A helical minibinder against NHP2-like protein 1

The starting design is a 63-residue minibinder that lays its first two helices against a helix and neighbouring loops of NHP2-like protein 1. All structures and binding effects described here are computed rather than measured.

Target sequence: MTEADVNPKAYPLADAHLTKKLLDLVQQSCNYKQLRKGANEATKTLNRGISEFIVMAADAEPLEIILHLPLLCEDKNVPYVFVRSKQALGRACGASRPVIACSVTIKEGSQLKQQIQSIQQSIERLLV

Starting design: SLIRLLRRLLKKKRISKRVIRLMFMALYYIDPEAEETAKRMMKGKDEEDLIKELEKIVEKLIQ

Here is the predicted structure of the unmutated complex.
């Protein structure tokens, strides 16, 4: 997908390298039961203050149906990022349907803590 | 709801231009006139002026 094909409102967009790391971490988060799938579930985790970061799909149609998530992330100081494909995000989430948003959740003593922190730092560098 | 979130964000002590842009983009889904106003207003405008315009729009939508 070229830059011209991506909705410009899908900011920040992960490059190919970061996308691979994001999708791998999302899959691991699902395996460790630290993942909530769907825009509504992501909203709930943000409101409850239990989200580590949010991943969204840039090809959601219409994209505007998930644009409250970046706003809520800004309100709650939670990192957020778009990947190009809802199909790829859905596969990482272990879902049979495409997923347009998901939330990696806080878990005390998580084995994923270092990977989550690394991803959070990478996302924050994109937002600058 | 979105309107409540916008009111909460507008009460913050400092609001970056990125967040201001996000607020206007989200308003397009509700009120396309608001987004056109944002595009015109954001050209070289002071963040304080944009926040005041957002406040007017949000208050109008509440009523």
């Amino acid at each position: 997908m070229t830059e011209a094909d991506v909705n410009p409102k899908a900011y920040p967009l992960a490059d190919a390298h970061l996308t691979k790391k994001l999708l791998d971490l999302v899959q691991q988060s699902c395996n460790y039961k630290q993942l909530r799938k769907g825009a509504n579930e992501a909203t709930k985790t943000l409101n409850r203050g239990i989200s580590e970061f949010i991943v969204m799909a840039a090809d959601a149609e219409p994209l505007e149906i998930i644009l409250h998530l970046p706003l809520l992330c800004e309100d709650k100081n939670v990192p957020y990022v778009f990947v190009r494909s809802k199909q790829a995000l859905g596969r990482a989430c272990g879902a049979s349907r495409p997923v347009i948003a998901c939330s990696v959740t806080i878990k005390e003593g998580s084995q994923l803590k270092q990977q989550i922190q690394s991803i959070q730092q990478s996302i924050e560098r994109l937002l600058v | 709801s979105l309107i409540r979130l916008l009111r909460r964000l507008l009460k913050k002590k400092r609001i970056s231009k990125r967040v201001i842009r996000l607020m206007f983009m989200a308003l397009y889904y509700i009120d396309p006139e608001a987004e056109e106003t944002a595009k015109r207003m954001m050209k070289g405008k002071d963040e304080e002026d944009l926040i005041k315009e957002l406040e007017k729009i949000v208050e109008k939508l509440i009523q």

Binder Leu5, Leu9 and Leu22 gather around target Leu71, on a nonpolar patch that includes Pro70 and Leu72. Along its acidic edge, binder Arg8 and Lys12 form salt bridges with target Asp75, while binder Arg18 pairs with target Glu74 and binder Val19 rests against it. Farther along, binder Met25 and Glu35 meet target Lys9, and binder Tyr29 lies on target Glu64 and Ile65. Each candidate is made from the best design so far, called the template, and compared with it.

With Leu2Met + Met25Trp, the binder is predicted to hold the target more tightly. In helix 1, Met2 settles against target His68 and Leu71, which leucine only grazes. In helix 2, Trp25 keeps the contact with target Lys9 and extends to target Tyr11. Binder Leu6 also gains target Leu71, and binder Arg18 gains target Leu127. The longer chain and broader ring probably cover more surface, though their shares cannot be separated. This candidate becomes the template.

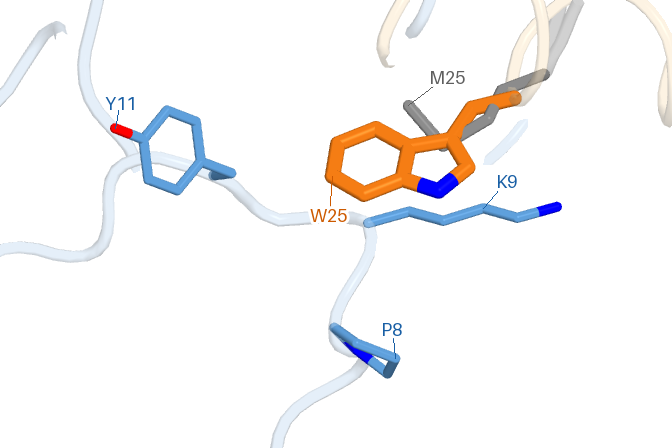
Met25Trp beside target Pro8, Lys9 and Tyr11, with the old side chain gray, the new one orange and target residues blue. The close-ups each come from a single predicted structure, whose polar contacts are dashed; a bond that most other predictions lack is treated as absent in the text.

Carrying Met2Gln + Trp25Asp, the binder is expected to bind worse than the template. Gln2 keeps target His68 but loses Leu71, and Asp25 keeps target Lys9 but loses Tyr11. An acid near the lysine apparently does not make up for the nonpolar surface given away.

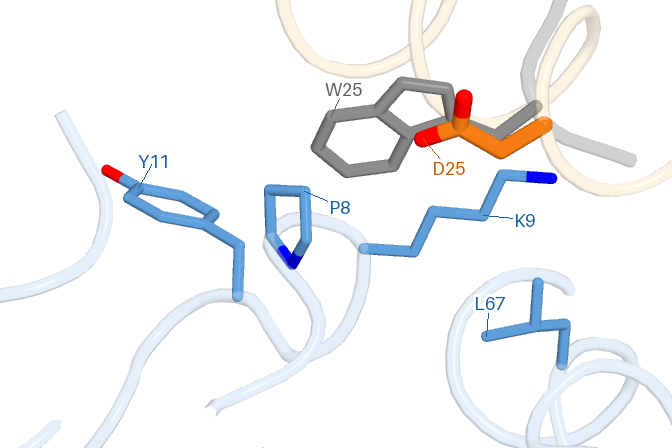
Trp25Asp with target Pro8, Lys9, Tyr11 and Leu67.

For Arg8Met + Trp25Glu, the model reports greatly impaired binding. The binder cannot be placed reliably, so only the old contacts offer clues. Methionine cannot reproduce the salt bridge from binder Arg8 to target Asp75, and glutamate lacks the ring that covers target Lys9 and Tyr11. Either loss could contribute.

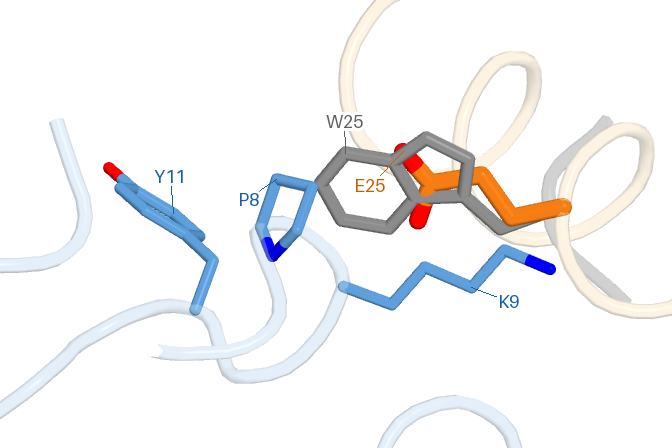
Trp25Glu with target Pro8, Lys9 and Tyr11.

Due to Leu5Ile + Leu22Tyr, the modelled interaction is undermined. Ile5 stays on target Leu71 and Leu72 but leaves Asp75. Tyr22 retains target Pro70 and Leu71, reaches Tyr11 and Tyr80, and hydrogen bonds to the target backbone at Lys9 and Tyr11. However, binder Arg18 and Trp25 both lose target Tyr11, so the larger ring may win its contacts at its neighbours' expense.

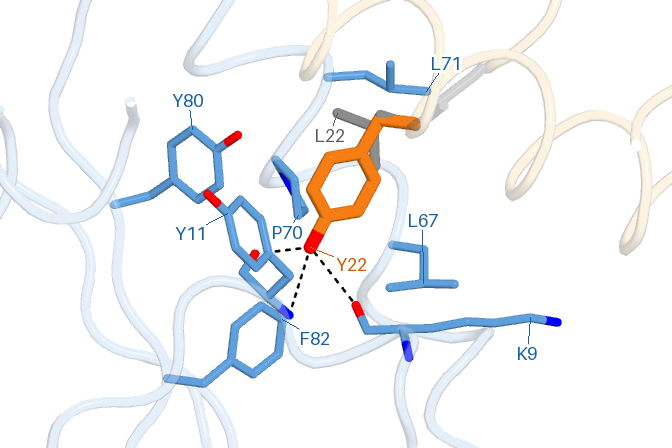
Leu22Tyr among target Lys9, Tyr11, Pro70, Leu71 and Tyr80.

Judged against the template, Leu22Ile + Trp25Asp confers diminished predicted binding. Ile22 touches target Pro70 and Leu71 as leucine does, while Asp25 again gives up target Tyr11. Removal of the indole ring is the more visible cause, although the altered branching at binder position 22 may also matter.

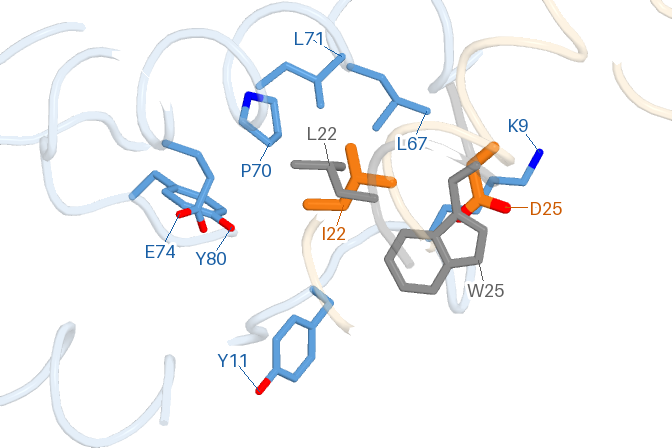
Leu22Ile + Trp25Asp with target Lys9, Tyr11, Pro70 and Leu71.

If Val19Thr + Arg21Ala is built into the binder, the target is expected to find it a far looser partner. No dependable arrangement of the complex emerges. Threonine puts a hydroxyl where binder Val19 presses against target Glu74, and alanine removes a charged side chain that only brushes target Tyr11. Burying the hydroxyl may be costly, but these modest contacts do not account for so large a loss.

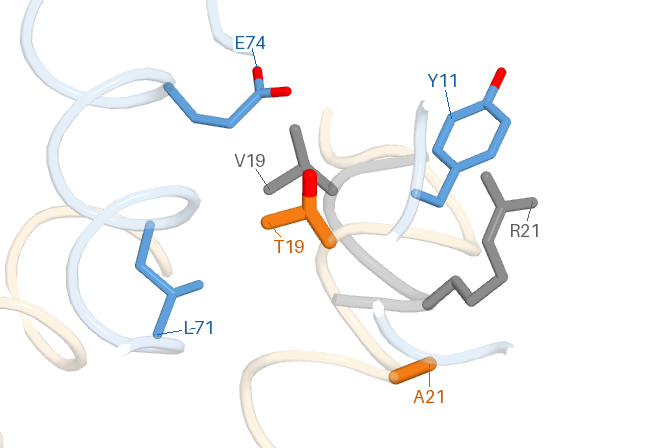
Val19Thr + Arg21Ala with target Tyr11, Leu71 and Glu74.

With Leu6Ile + Arg18Lys, the binder is computed to hold the target more loosely. Ile6 still meets target Leu71. Lys18 lies against target Tyr11 and Leu127 but lacks the salt bridge to Glu74, and binder Trp25 slips off target Tyr11. Positive charge alone seems insufficient here, perhaps because arginine's longer reach and flat guanidinium group allow it to pack and pair at once.

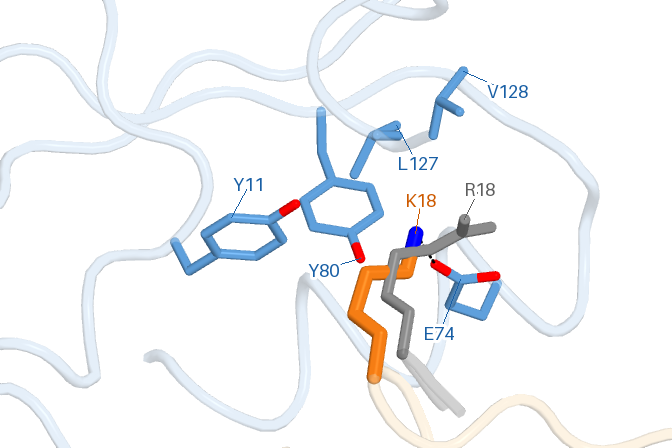
Arg18Lys with target Tyr11, Glu74, Tyr80 and Leu127.

Carrying Arg18His + Leu22Tyr, the binder is predicted to bind worse than the template. His18 hydrogen bonds to target Tyr80, and Tyr22 again bonds to the target backbone at Lys9 and Tyr11. Yet the salt bridge to target Glu74 disappears, binder Lys12 loses its salt bridge and backbone hydrogen bond to target Asp75, and binder Trp25 loses target Tyr11. The new bonds appear a poor exchange for this hold on the acidic edge.

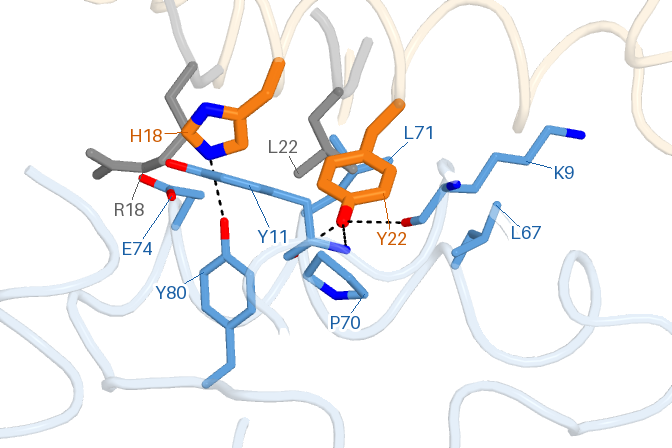
Arg18His + Leu22Tyr with target Lys9, Tyr11, Glu74 and Tyr80.

For Arg18Leu + Met23Leu + Glu35Tyr, the calculation gives severely impaired binding. The binder's position is left uncertain. In the template, Arg18 pairs with target Glu74, Glu35 in helix 3 pairs with target Lys9, and Met23 scarcely reaches target Leu71. Replacing the charged partners with neutral residues is a plausible cause.

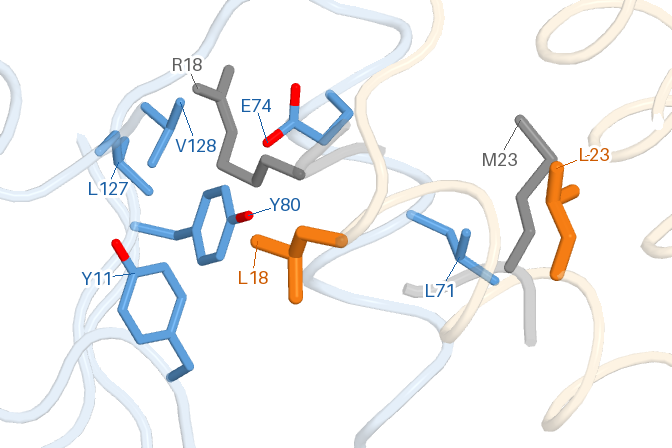
Arg18Leu + Met23Leu with target Tyr11, Leu71, Glu74 and Leu127.

Due to Arg18Lys + Arg21Phe + Leu22Val, the predicted interaction is badly undermined, and no trustworthy complex results. Lysine at binder position 18 has already failed to pair with target Glu74, valine shortens the side chain over target Pro70 and Leu71, and phenylalanine replaces a charge near target Tyr11. These changes along helix 2 may compound one another.

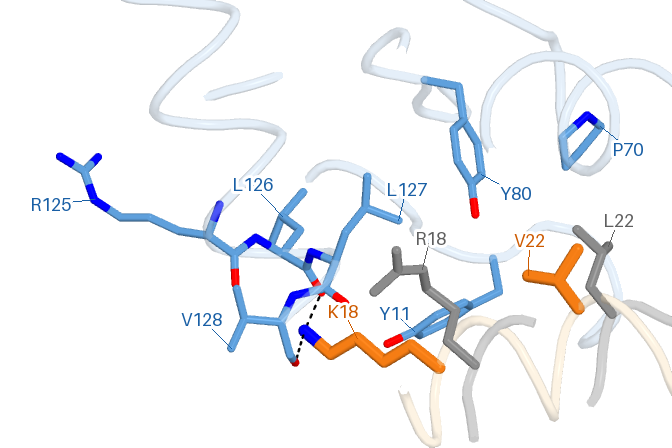
Arg18Lys + Leu22Val with target Tyr11, Pro70, Tyr80 and Leu127.

Judged against the template, Leu50Gln + Glu53Ala confers greatly improved binding in the model. Both positions lie in helix 4, and neither has a lasting contact with the target before or after. At the interface, binder Tyr28 merely loses its contact with target Glu64, so the contacts do not explain the gain. An effect on the binder's own fold or overall charge is possible. Both mutations join the template.

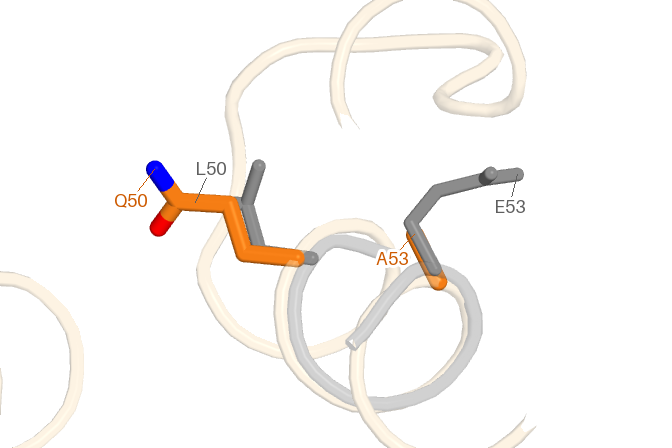
Leu50Gln + Glu53Ala, with no target residue near enough to be drawn.

If Leu6Asp + Leu9Arg + Arg21Glu is introduced, the binder is expected to be a much looser partner. Its placement becomes unreliable. Binder Leu6 and Leu9 both lie on target Leu71 in the template, and charged replacements probably suit that nonpolar surface poorly. The charge reversal at binder position 21 may add to the damage.

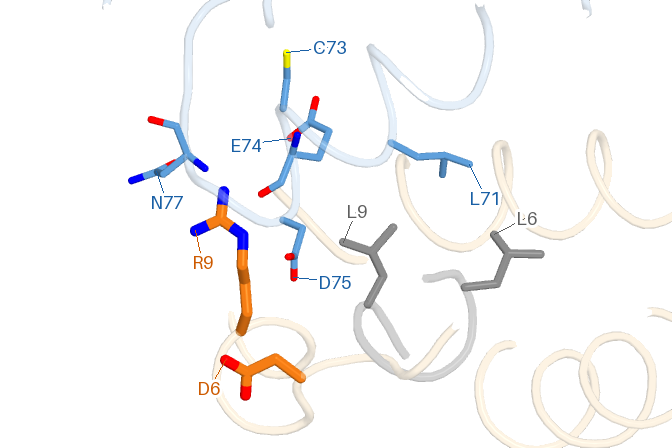
Leu6Asp + Leu9Arg laid onto the earlier design's pose, with target Leu71, Glu74 and Asp75.

With Arg14Val + Val19Ala + Tyr29Leu, the binder is predicted to hold the target far more loosely. Binder position 14, in a loop, remains without a steady partner. Ala19 still touches target Glu74, and Leu29 keeps target Glu64 while adding Leu67. The contacts offer no clear explanation, though alanine may fill the space beside target Glu74 less well than valine.

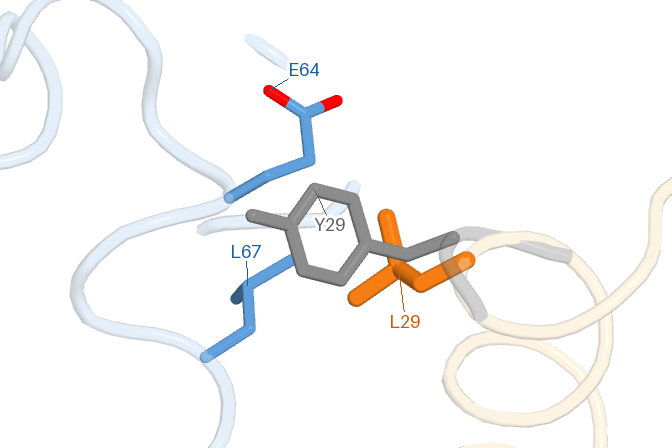
Tyr29Leu with target Glu64 and Leu67.

Carrying Lys12Arg + Tyr28Glu + Tyr29Val, the binder is computed to bind better than the template. In the loop, Arg12 gives up lysine's salt bridge to target Asp75 but hydrogen bonds to the backbone of both Glu74 and Asp75. Glu28 forms a salt bridge with target Lys9, which tyrosine hardly reaches, and Val29 adds target Leu67 to its contact with Glu64. Binder Met2 gains target Leu67 and binder Trp25 gains target Leu63 and Glu64, while binder Leu6 and Leu9 lose target Leu71. The new charge pair and smaller side chains may let helix 2 settle more snugly, but no single mutation can be credited. All three enter the template.

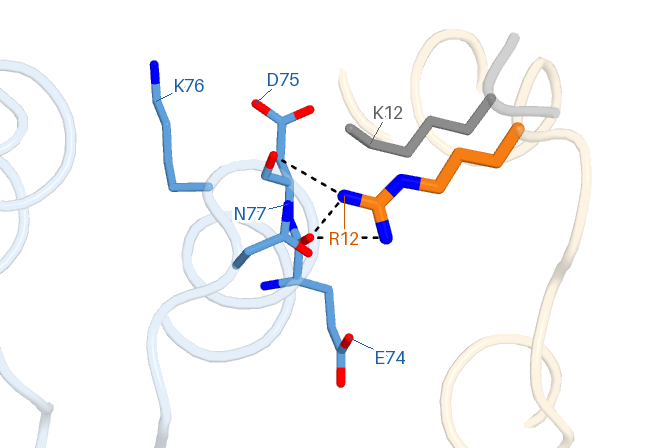
Lys12Arg with target Glu74, Asp75, Lys76 and Asn77.

For Leu9Tyr + Leu22Gln, the model shows strongly impaired binding. Tyr9 keeps leucine's contacts with target Glu74 and Asp75, but Gln22 loses target Pro70. Binder Met2 also leaves target Leu67 and Leu71, and binder Arg18 leaves target Tyr11. Despite gains elsewhere, such as binder Trp25 on target Pro8, a polar amide probably sits badly on the central nonpolar patch.

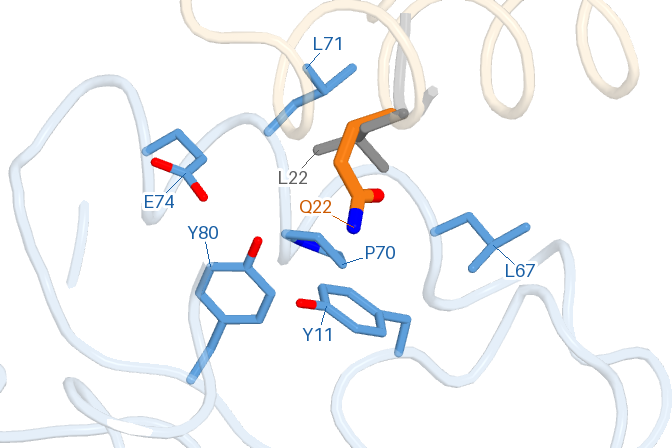
Leu22Gln with target Tyr11, Leu67, Pro70 and Leu71.

Due to Leu9Lys + Arg21His, the computed interaction is sharply undermined, leaving no well-defined complex. Lysine might seem suited to target Glu74 and Asp75, but binder Leu9 lies closely against them, and a flexible charged chain may not replace that fit. Binder Arg21 only skims target Tyr11, yet every candidate that changes it fares very badly, so its loss cannot be dismissed.

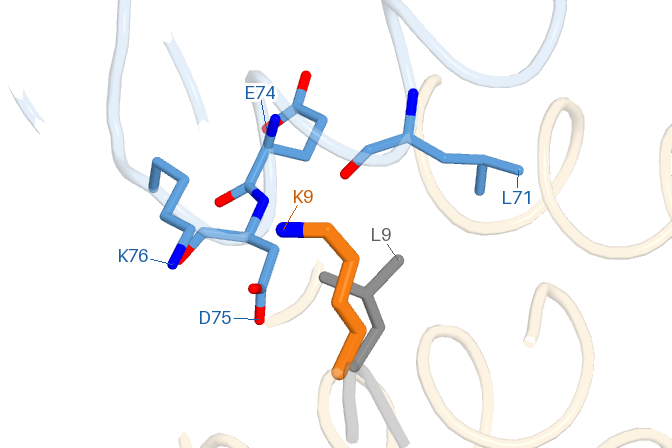
Leu9Lys laid onto the earlier design's pose, with target Leu71, Glu74, Asp75 and Lys76.

If Arg12His + Val19Asn is engineered in, the target is predicted to find the binder a far looser partner. His12 loses the backbone hydrogen bonds to target Glu74 and Asp75, and Asn19 no longer rests on target Glu74. The binder shifts, taking its Trp25 off target Leu63 and Glu64 and its Val29 off target Leu67. The hold on the acidic edge may thus help position the rest of the interface.

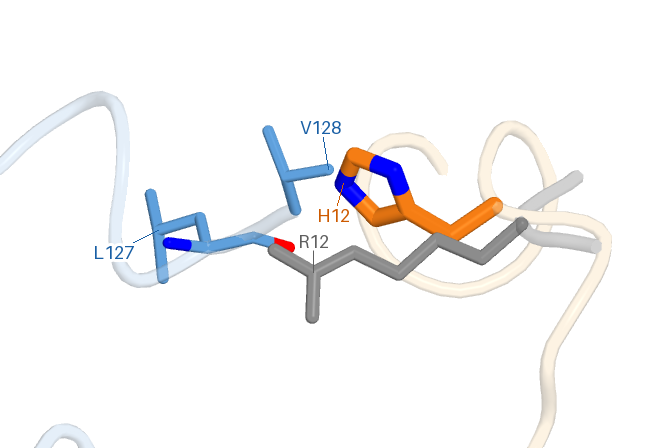
Arg12His with the old binder laid onto the new pose, beside target Leu127 and Val128.

With Arg12Lys + Arg14Val, the binder is expected to bind about as well as the template. Lys12 recovers its salt bridge to target Asp75 and bonds to that residue's backbone, while Val14 makes no lasting contact. Binder Trp25 trades target Leu63 and Glu64 for Pro8 and Tyr11, and binder Met2 loses target Leu67. Either long basic residue seems to serve at position 12, which hints that the earlier gain owes more to Glu28 and Val29. The template is kept.

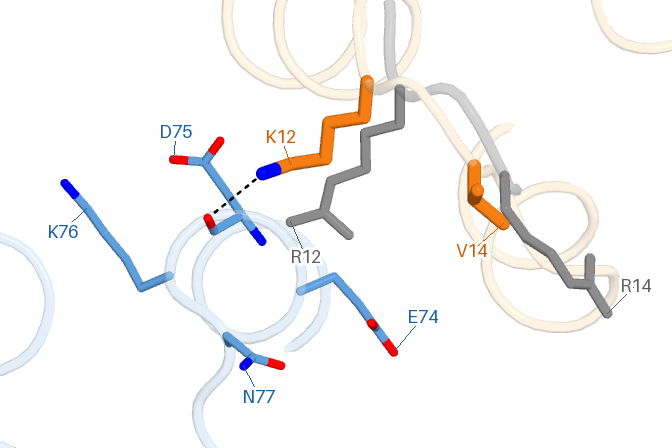
Arg12Lys + Arg14Val with target Glu74, Asp75, Lys76 and Asn77.

The best design carries Leu2Met + Lys12Arg + Met25Trp + Tyr28Glu + Tyr29Val + Leu50Gln + Glu53Ala. It is predicted to bind far better than the start, with a confidently modelled interface.

Final design: SMIRLLRRLLKRKRISKRVIRLMFWALEVIDPEAEETAKRMMKGKDEEDQIKALEKIVEKLIQ

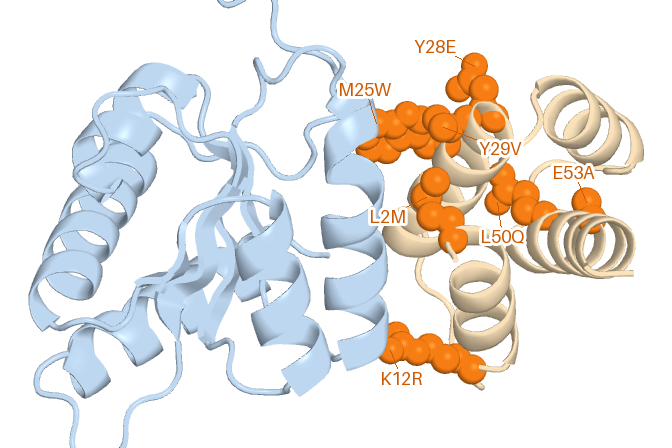
The whole final complex, with the target pale blue, the binder pale orange and side chains that differ from the start as orange spheres.

The predictions favor a binder that covers target Leu67, Pro70, Leu71 and Leu72 with nonpolar side chains, here the binder's Met2, Leu5, Leu22 and Val29. Near target Lys9 they favor a broad aromatic ring at binder position 25 and an acid at 28. Along target Glu74 and Asp75 they favor arginine at binder positions 8 and 18, arginine or lysine at 12, and close packing from Leu9 and Val19. Gln50 and Ala53 are favored as a pair, although they lie outside the interface.

The same predictions argue against acids at binder position 25, charges at 6 and 9, smaller or polar residues at 19, and replacement of Arg18, Arg21 or Leu22, even where a substitute adds hydrogen bonds. Because every candidate combines mutations, each preference at a single position remains an inference.